Mutating an antibody Fv against a winged helix-turn-helix regulator

Our starting design was an antibody Fv modelled against a winged helix-turn-helix transcriptional regulator from Chloroflexota, possibly just one domain of it. VH lay across the target's strands and a neighbouring loop, while VL met the adjoining loops. Every structure and binding change here was predicted computationally, and none was confirmed by measurement.

The target sequence: MDPAILSSHDIVLNDESHEVIVRGELVHLTPIEYQLLRYLMSSPDRPVSKDTLFQNVWGYDMAGGTNLVEVAMRRLREKIEQDPSQPVYLLTVRGAGYKFNSQGVENQGAANQAA

The starting design: VH: QVQLQESGAELVRPGASVKLSCKASGYDFTRLQMNWVKQRPGQGLEWIGNIYPRFDFANYNQKFKDKATLTVDKSSNTAYIQLSSPTSEDSAVYYCTRRKKYDFYWGQGTTLTVSA VL: DIQLTQSPALMSASPGEKVTMTCSASSSLNDVYWYQQKPRSSPKPWIYLSSKLYSGVPARFSGSGSGTSYSLTISSMEAEDAATYYCQQANYYPSTFGGGTKLELK

Structure prediction before any mutation:
């Protein structure tokens, strides 16, 4: 086992090189997109609030309702998800934030209602 | 043009370890994953696992975890599958298949026969 | 593991008939792949993203479906379409295949 590897199905992240392979192909992520994905993959299957994501990925507290997390999440979904409008890995949990789904695809309606 | 050249047909005795090869050309071997698939006569297709040459990291179907070992030699652009302690249930055609996003390119397969 | 169940396991069709076969998944998927395999040949990629034809696949083939239910349709059977067809989900490990539908010419 290589402790520098995070993997879930067709997503493999090497935390030593900061490289990500999705669907068998290297995917270029910006530093913010990489850290966002890494944070979510290291805390799988649990909602993480936008404020927590912002603080841990950008390194400071949110001021004044910025939407940087939403923008970064959309860009990340465009690179990770097969259909960014119907995500299966990078889920929105209404009222709670975002979640990385490490399980097989199942009843997503129930997961999205967790808030 | 992508090519996957798999090793030739093998006939082995039970218990004699066997290693099958898949030599890739026509693409950057280290950028893409290589998958291995088993097909027994009258049975469907079974995914054994895949390997990521860039990370030297393999995923295994739990069913094959104690049977198959996936390796690569990056200097020769070759992927390998080693089957431990073969039995007649391991007699099958073994395919290597390279995934690039939605494009799976399949080798021609290697027939392994494990004699009784 | 995500189980794919193909139906029917065996079917036949006369030239010109419409053929439909199904692939059901035990969990919701975004897409499936379809393969055509003839005897003594490797599986040939046929359909990806549930509905998109690979290059060289005749236009009489189509794929559809979402969630847990997917299908492959041949609008008008031709003799060369006799083969075994497999569906696959390739995104969630272990990747899994359906048991196949053998389509014979009647």
């Amino acid at each position: 086992m290589d402790p520098a590897i995070l993997s879930s199905h067709d997503i493999v992240l090497n935390d030593e090189s900061h490289e990500v392979i999705v669907r068998g192909e290297l995917v270029h992520l910006t530093p913010i997109e990489y850290q966002l994905l890494r944070y979510l993959m290291s805390s799988p299957d649990r909602p993480v609030s936008k404020d927590t994501l912002f603080q841990n990925v950008w390194g400071y507290d949110m001021a004044g309702g910025t939407n940087l997390v939403e923008v970064a999440m959309r860009r990340l979904r465009e690179k990770i998800e097969q259909d960014p409008s119907q995500p299966v890995y990078l889920l929105t949990v209404r009222g709670a934030g975002y979640k990385f789904n490490s399980q097989g695809v199942e009843n997503q309606g129930a997961a999205n209602q967790a808030a | 043009q992508v090519q996957l050249q798999e090793s030739g047909a093998e006939l082995v005795r039970p218990g004699a370890s066997v290693k099958l090869s898949c030599k890739a050309s026509g693409y950057d071997f280290t950028r893409l994953q290589m998958n291995w698939v088993k097909q027994r006569p009258g049975q469907g297709l079974e995914w054994i696992g895949n390997i990521y040459p860039r990370f030297d990291f393999a995923n295994y179907n739990q069913k094959f975890k104690d049977k198959a070992t996936l390796t690569v030699d990056k200097s020769s652009n070759t992927a390998y599958i080693q089957l431990s302690s073969p039995t007649s249930e391991d007699s099958a055609v073994y395919y290597c298949t390279r995934r690039k996003k939605y494009d799976f390119y399949w080798g021609q397969g290697t027939t392994l026969t494990v004699s009784a | 593991d995500i189980q794919l169940t193909q139906s029917p396991a065996l079917m036949s069709a006369s030239p010109g008939e419409k053929v439909t076969m199904t692939c059901s998944a035990s969990s919701s998927l975004n897409d499936v792949y379809w393969y055509q395999q003839k005897p003594r040949s490797s599986p040939k990629p046929w359909i990806y993203l549930s509905s998109k034809l690979y290059s060289g696949v005749p236009a009489r083939f189509s794929g559809s479906g979402s969630g847990t239910s997917y299908s492959l349709t041949i609008s008008s059977m031709e003799a060369e379409d006799a083969a075994t067809y497999y569906c696959q989900q390739a995104n969630y490990y272990p990747s899994t295949f359906g048991g196949g539908t053998k389509l014979e010419l009647k």

Numbering runs sequentially along each chain. Antibody residues carry a VH or VL label, and unlabelled residues belong to the target. Each variant was compared with the parent sequence, meaning the best design up to that point, and only predicted improvements were carried forward.

We began with VH K100Y, in CDR-H3, where the lysine rested against the target's Glu25. Swapping in tyrosine was predicted to leave the Fv a far weaker binder. The variant could not be placed reliably, so we can only suspect that a bulky ring suited this acidic spot less than a flexible, positive chain.

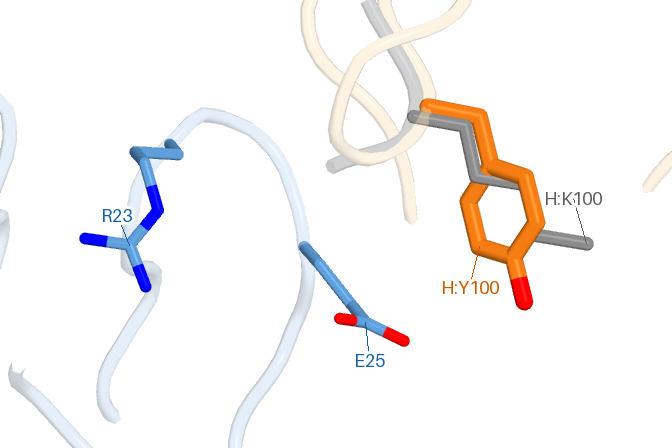
VH K100Y, with the old side chain in gray, the new one in orange, and target residues Arg23 and Glu25 in blue. Each close-up shows one of several predicted models, with close polar atoms joined by dashes; only those that persist from model to model count as bonds in the text.

Next came VL Y93S, in CDR-L3. The tyrosine touched His9 and Asp10 and had a backbone hydrogen bond with His9. On this prediction, serine would make binding about the same. It kept the His9 contacts but left Asp10, and other VL contacts shifted. The ring seemed dispensable, though the parent sequence stood.

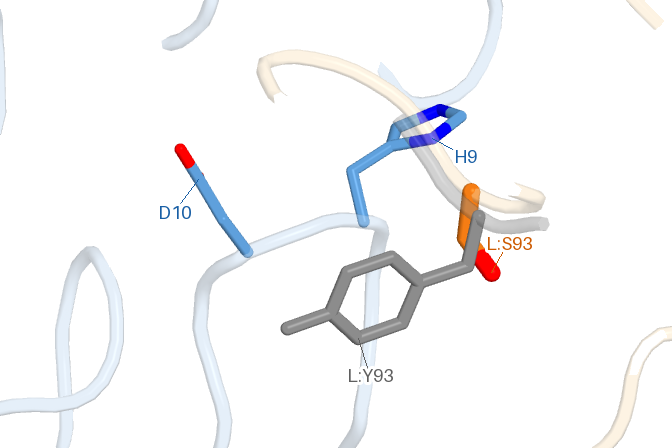
VL Y93S beside the target's His9 and Asp10.

VL N30I changed a CDR-L1 asparagine that only grazed Gln82 and Val88. In silico, the mutation raised affinity, and it entered the parent sequence. Isoleucine settled against both residues, although VL Asn91 lost hydrogen bonds to Gln82 and Tyr89. A branched hydrocarbon next to Val88 probably repaid that cost.

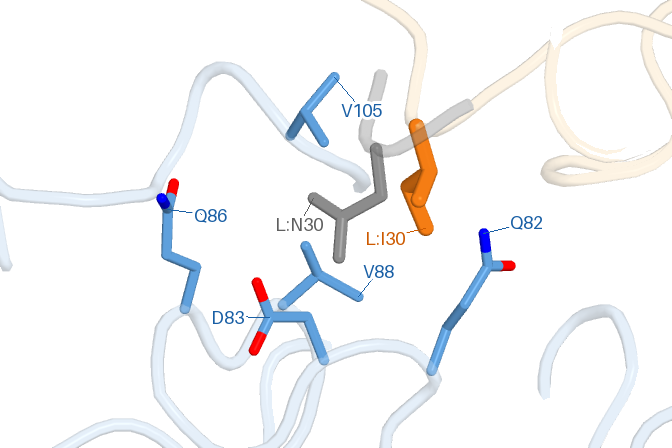
VL N30I with target residues including Gln82 and Val88.

At the same position, VL I30R replaced the isoleucine lying against Gln82 and Val88. Given arginine, the model expected greatly diminished binding. The new residue kept both contacts, hydrogen-bonded to Gln82 and even formed a salt bridge with Asp10. But it also brought its positive charge close to Arg23, and that repulsion may have outweighed the gains.

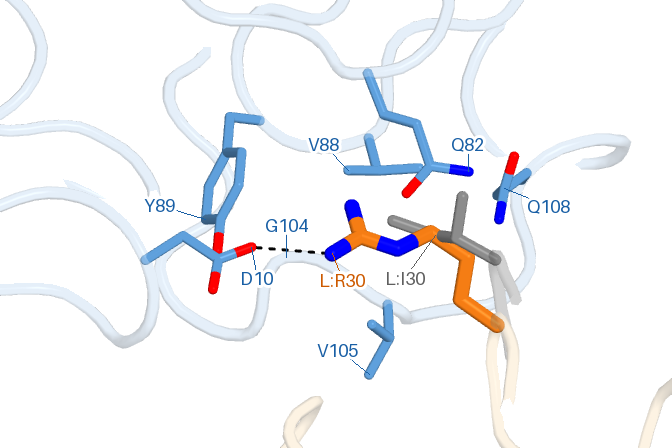
VL I30R amid target residues including Asp10, Gln82 and Val88.

Back in CDR-H3, VH Y102Q exchanged a tyrosine that leaned on Arg23 and Gln82. The computed binding call was a large loss. No dependable arrangement emerged, but the broad aromatic face plausibly gave those long side chains support that glutamine could not.

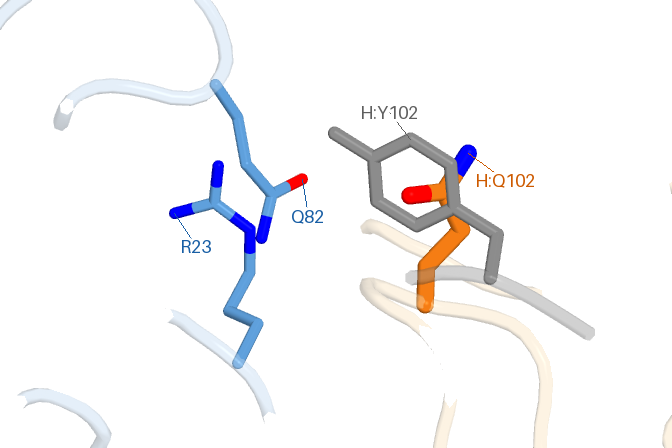
VH Y102Q near the target's Arg23 and Gln82.

We then returned to VL Y93S, now alongside VL Ile30, with the tyrosine still touching His9 and Asp10. Swapping in serine left the Fv a stronger predicted binder, and the mutation was kept. Serine retained only the backbone hydrogen bond with His9. Around it, VL Ile30 reached Tyr89, VL Leu49 met Gln82, and VL Asn91 bonded backbone to backbone with Asp10, while VL Asp31 lost its bond to Gln82. Perhaps the smaller residue let VL settle differently once the isoleucine was present. Notice that the same mutation had fared differently in another background.

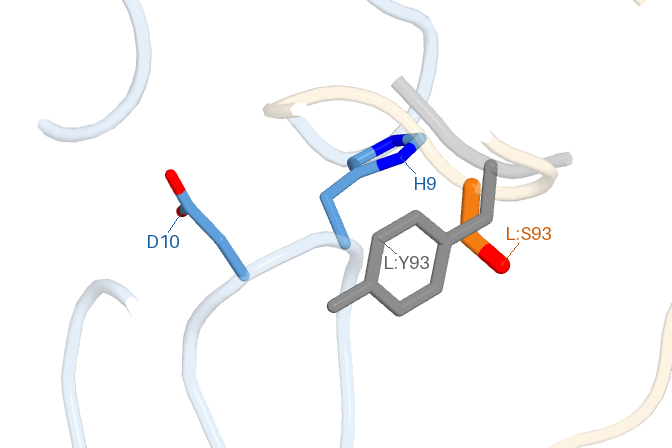
VL Y93S with the target's His9 and Asp10.

VL N91L altered the CDR-L3 asparagine that lay against Asp10 and had backbone hydrogen bonds with Asp10 and Tyr89. On this prediction, leucine would make binding weaker. It touched Val88 and Tyr89 and kept the Tyr89 bond, but abandoned Asp10, while VL Ile30 and VL Tyr92 came off Tyr89. Its new hydrophobic contacts apparently came at its neighbours' expense.

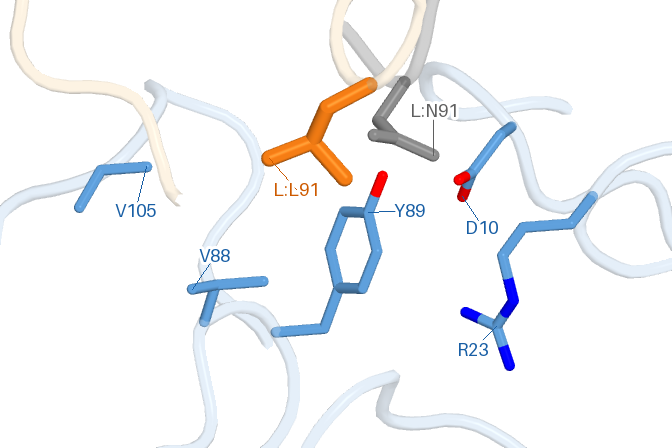
VL N91L among target residues including Asp10, Val88 and Tyr89.

Over in CDR-H2, VH Y52G removed a ring that covered Val12 and Ile21 on the strands. In silico, this lowered affinity sharply. Glycine scarcely reached Ile21, and the Fv shifted, gaining a salt bridge from VH Arg99 to Asp10 but losing contacts at Ile5, Ser7 and Gln82. The ring likely both buried hydrophobic surface and positioned the antibody.

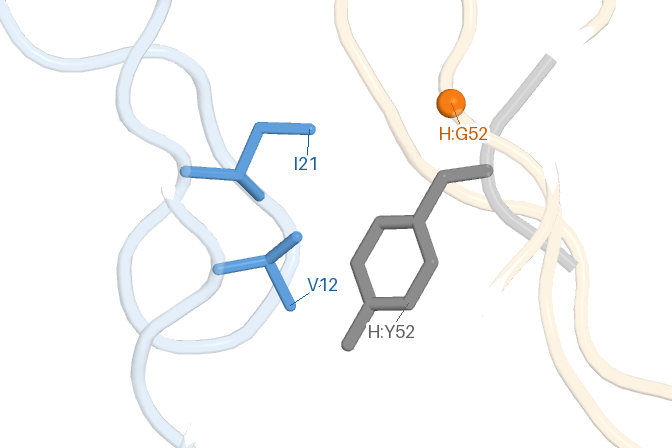
VH Y52G opposite the target's Val12 and Ile21.

VH F55Y added a hydroxyl to the CDR-H2 phenylalanine nestled among Ile5, Val12, Asn14, Glu19 and Ile21. Given tyrosine, the model expected severely diminished binding. There was no trustworthy placement to inspect, but this partly hydrophobic site may have had neither room nor a partner for the hydroxyl.

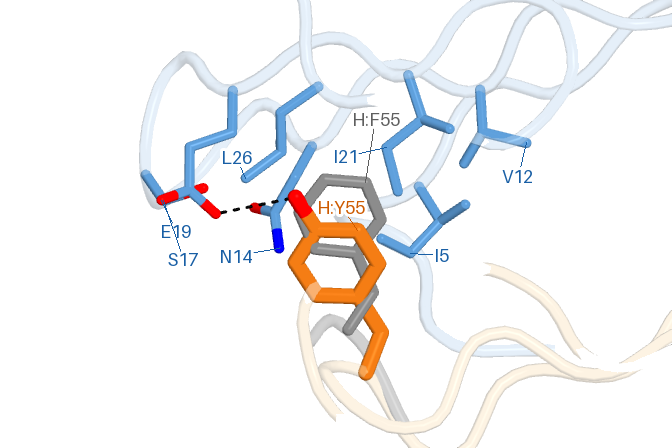
VH F55Y with target residues including Ile5, Val12, Asn14, Glu19 and Ile21.

In CDR-H1, VH L32Y replaced a leucine touching Glu25. The predicted binding call was essentially no change, so leucine stayed. Tyrosine met the same glutamate, and VH Lys101 took over from VH Lys100 against it. The larger ring seemed to fit without adding anything useful.

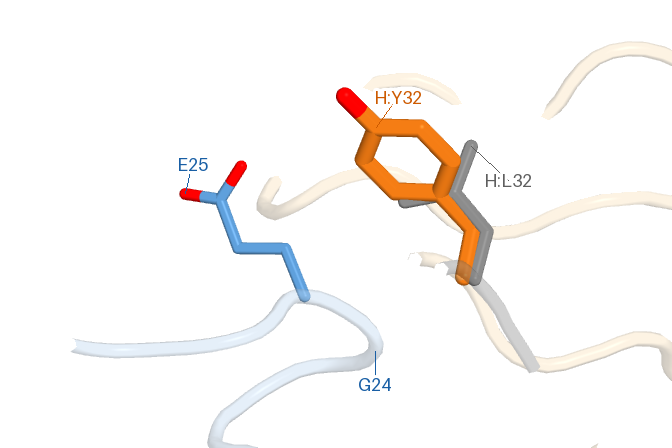
VH L32Y beside the target's Gly24 and Glu25.

VL N91H revisited the asparagine linking Asp10 and Tyr89. Swapping in histidine was predicted to leave the Fv a weaker binder. It still hydrogen-bonded to both, but the backbone pairing with Asp10 disappeared, and VL Ile30 left Tyr89. Leucine had caused those same two losses, suggesting that the compact asparagine seated this loop better.

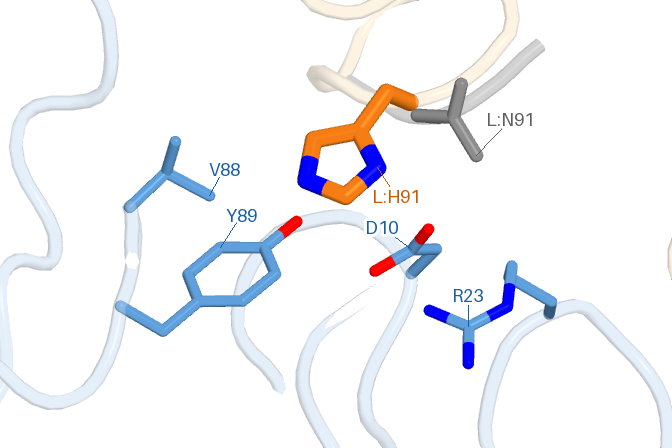
VL N91H with the target's Asp10, Arg23, Val88 and Tyr89.

VL S27G changed a CDR-L1 serine that just brushed Val105 and Asn107. On this prediction, glycine would make binding weaker. It only skimmed Glu106, so its own contacts explained little. Farther away, VL Ile30 and VL Tyr92 lost Tyr89, and VL Asn91 lost its backbone bond to Asp10, possibly because glycine loosened CDR-L1.

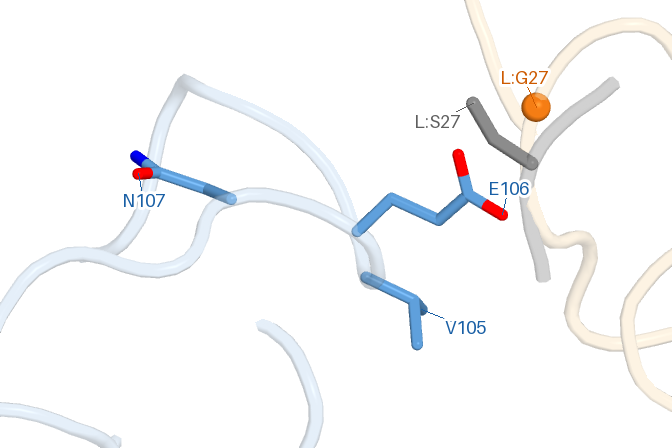
VL S27G near the target's Val105, Glu106 and Asn107.

With VH K100H we came back to the lysine against Glu25. In silico, histidine lowered affinity. It kept that contact and added a hydrogen bond, yet VH Leu32 left Glu25 and VH Gln33 lost its backbone bond to Gly24. Taken with the tyrosine variant, this suggested a preference for a flexible cation over a ring.

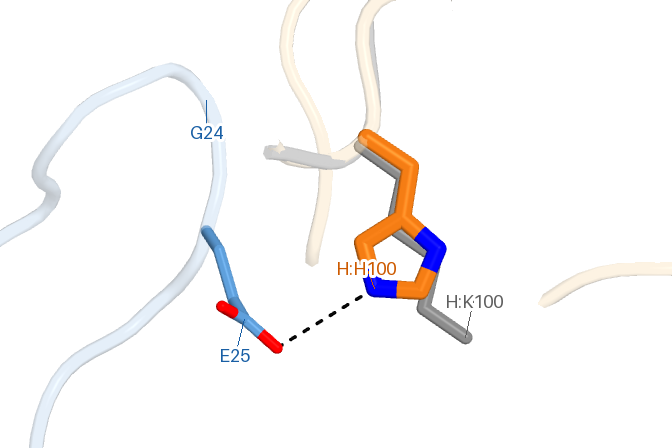
VH K100H next to the target's Gly24 and Glu25.

VH R54L replaced a CDR-H2 arginine that touched Leu26 and formed a salt bridge with Glu19. Given leucine, the model expected roughly unaltered binding, and arginine remained. Leucine held on to Leu26 and VH Phe55 reached Leu13, while other VH contacts at Gly24 and Glu25 fell away. The salt bridge may have been worth little, or the new packing may have compensated.

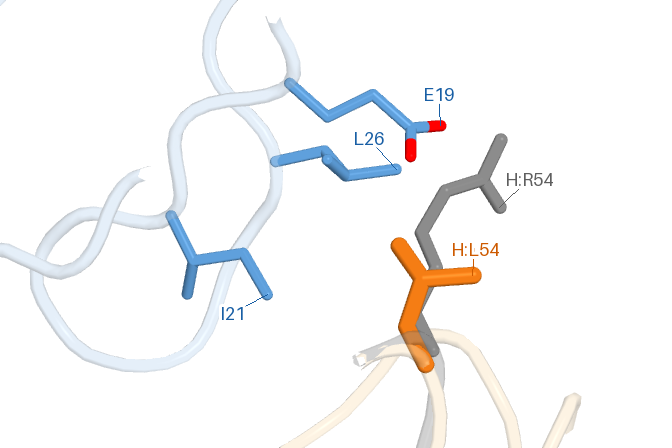
VH R54L with the target's Glu19, Ile21 and Leu26.

VL Y92F removed the hydroxyl from a CDR-L3 ring lying against His9, Tyr89, Gly104 and Val105. The computed binding call was a gain, and this variant became the parent sequence. Phenylalanine preserved those contacts and added Val88, so a wholly nonpolar ring probably matched the patch better.

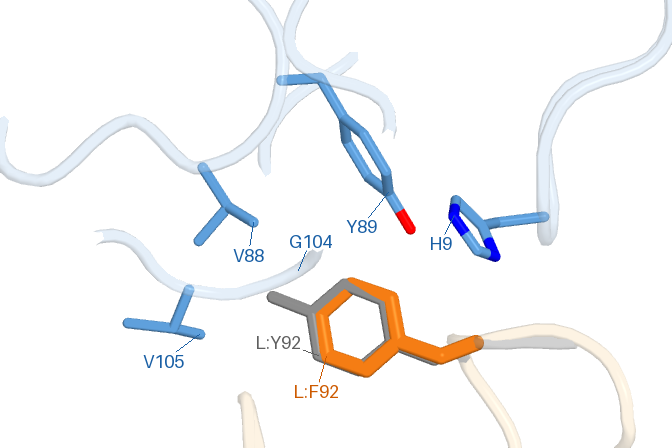
VL Y92F among the target's His9, Val88, Tyr89, Gly104 and Val105.

VH N59A shortened a CDR-H2 asparagine that hydrogen-bonded to Ser7. Swapping in alanine left the Fv a weaker binder in the model. Alanine found no lasting contact, and VH Lys100 slipped off Glu25. The polar link to the strand seemed to contribute.

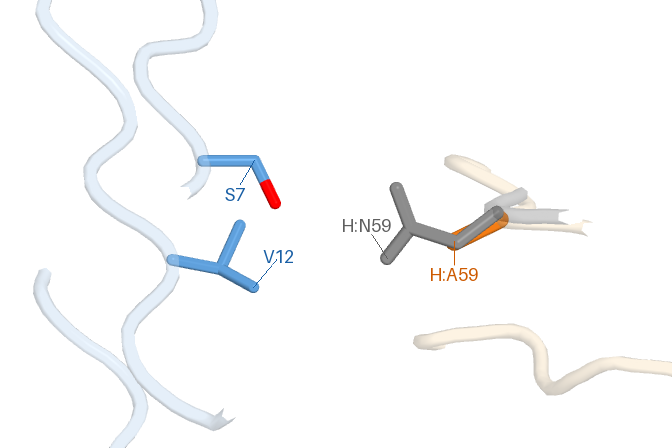
VH N59A beside the target's Ser7 and Val12.

VL F92Q put an amide in place of the ring touching His9, Val88, Tyr89, Gly104 and Val105. On this prediction, glutamine would make binding weaker. Only the His9 contact survived, and VL Asn91 lost its backbone bond with Tyr89. A slender polar chain presumably could not cover this surface as either aromatic residue had.

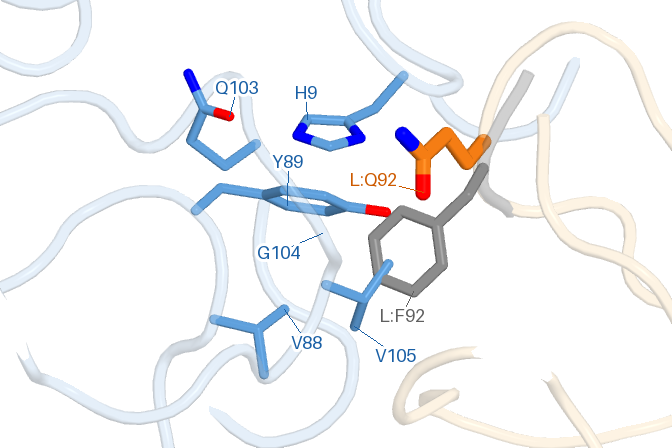
VL F92Q with target residues including His9, Val88, Tyr89 and Val105.

The best design overall therefore carried VL N30I, Y92F and Y93S, with VH unchanged. Its interface was modelled with confidence, and it was predicted to bind far better than the starting design.

The final design: VH: QVQLQESGAELVRPGASVKLSCKASGYDFTRLQMNWVKQRPGQGLEWIGNIYPRFDFANYNQKFKDKATLTVDKSSNTAYIQLSSPTSEDSAVYYCTRRKKYDFYWGQGTTLTVSA VL: DIQLTQSPALMSASPGEKVTMTCSASSSLIDVYWYQQKPRSSPKPWIYLSSKLYSGVPARFSGSGSGTSYSLTISSMEAEDAATYYCQQANFSPSTFGGGTKLELK

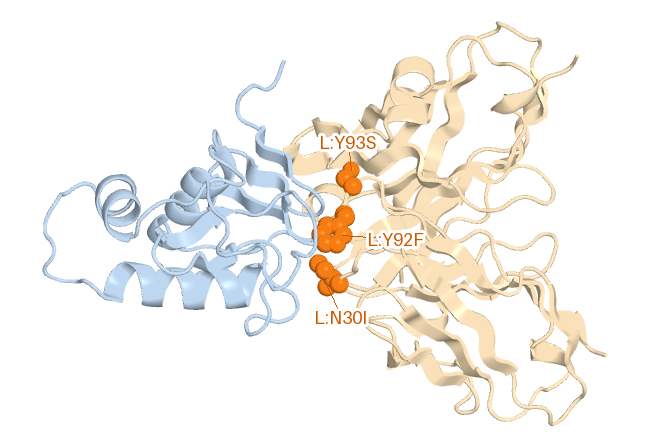
The whole final complex, with the target in pale blue, the binder in pale orange, and side chains that differ from the start as orange spheres.

So what did this target want? On the VH side, the predictions favored aromatic support: VH Tyr52 and VH Phe55 over Val12 and Ile21, and VH Tyr102 against Arg23 and Gln82. They also favored a hydrogen-bonding asparagine at VH 59 for Ser7 and a flexible lysine at VH 100 beside Glu25. VH 32 and VH 54 each tolerated the one replacement tried.

On the VL side, they favored nonpolar cover for Val88 and Tyr89, from isoleucine at VL 30 and phenylalanine at VL 92. With those went asparagine at VL 91 and, once the isoleucine was in place, a small serine at VL 93. They argued against stripping the central rings, adding a hydroxyl at VH 55, placing arginine at VL 30 near Arg23, or putting glycine at VL 27. They also gave no reason to trust a new hydrogen bond or salt bridge without checking what had changed around it.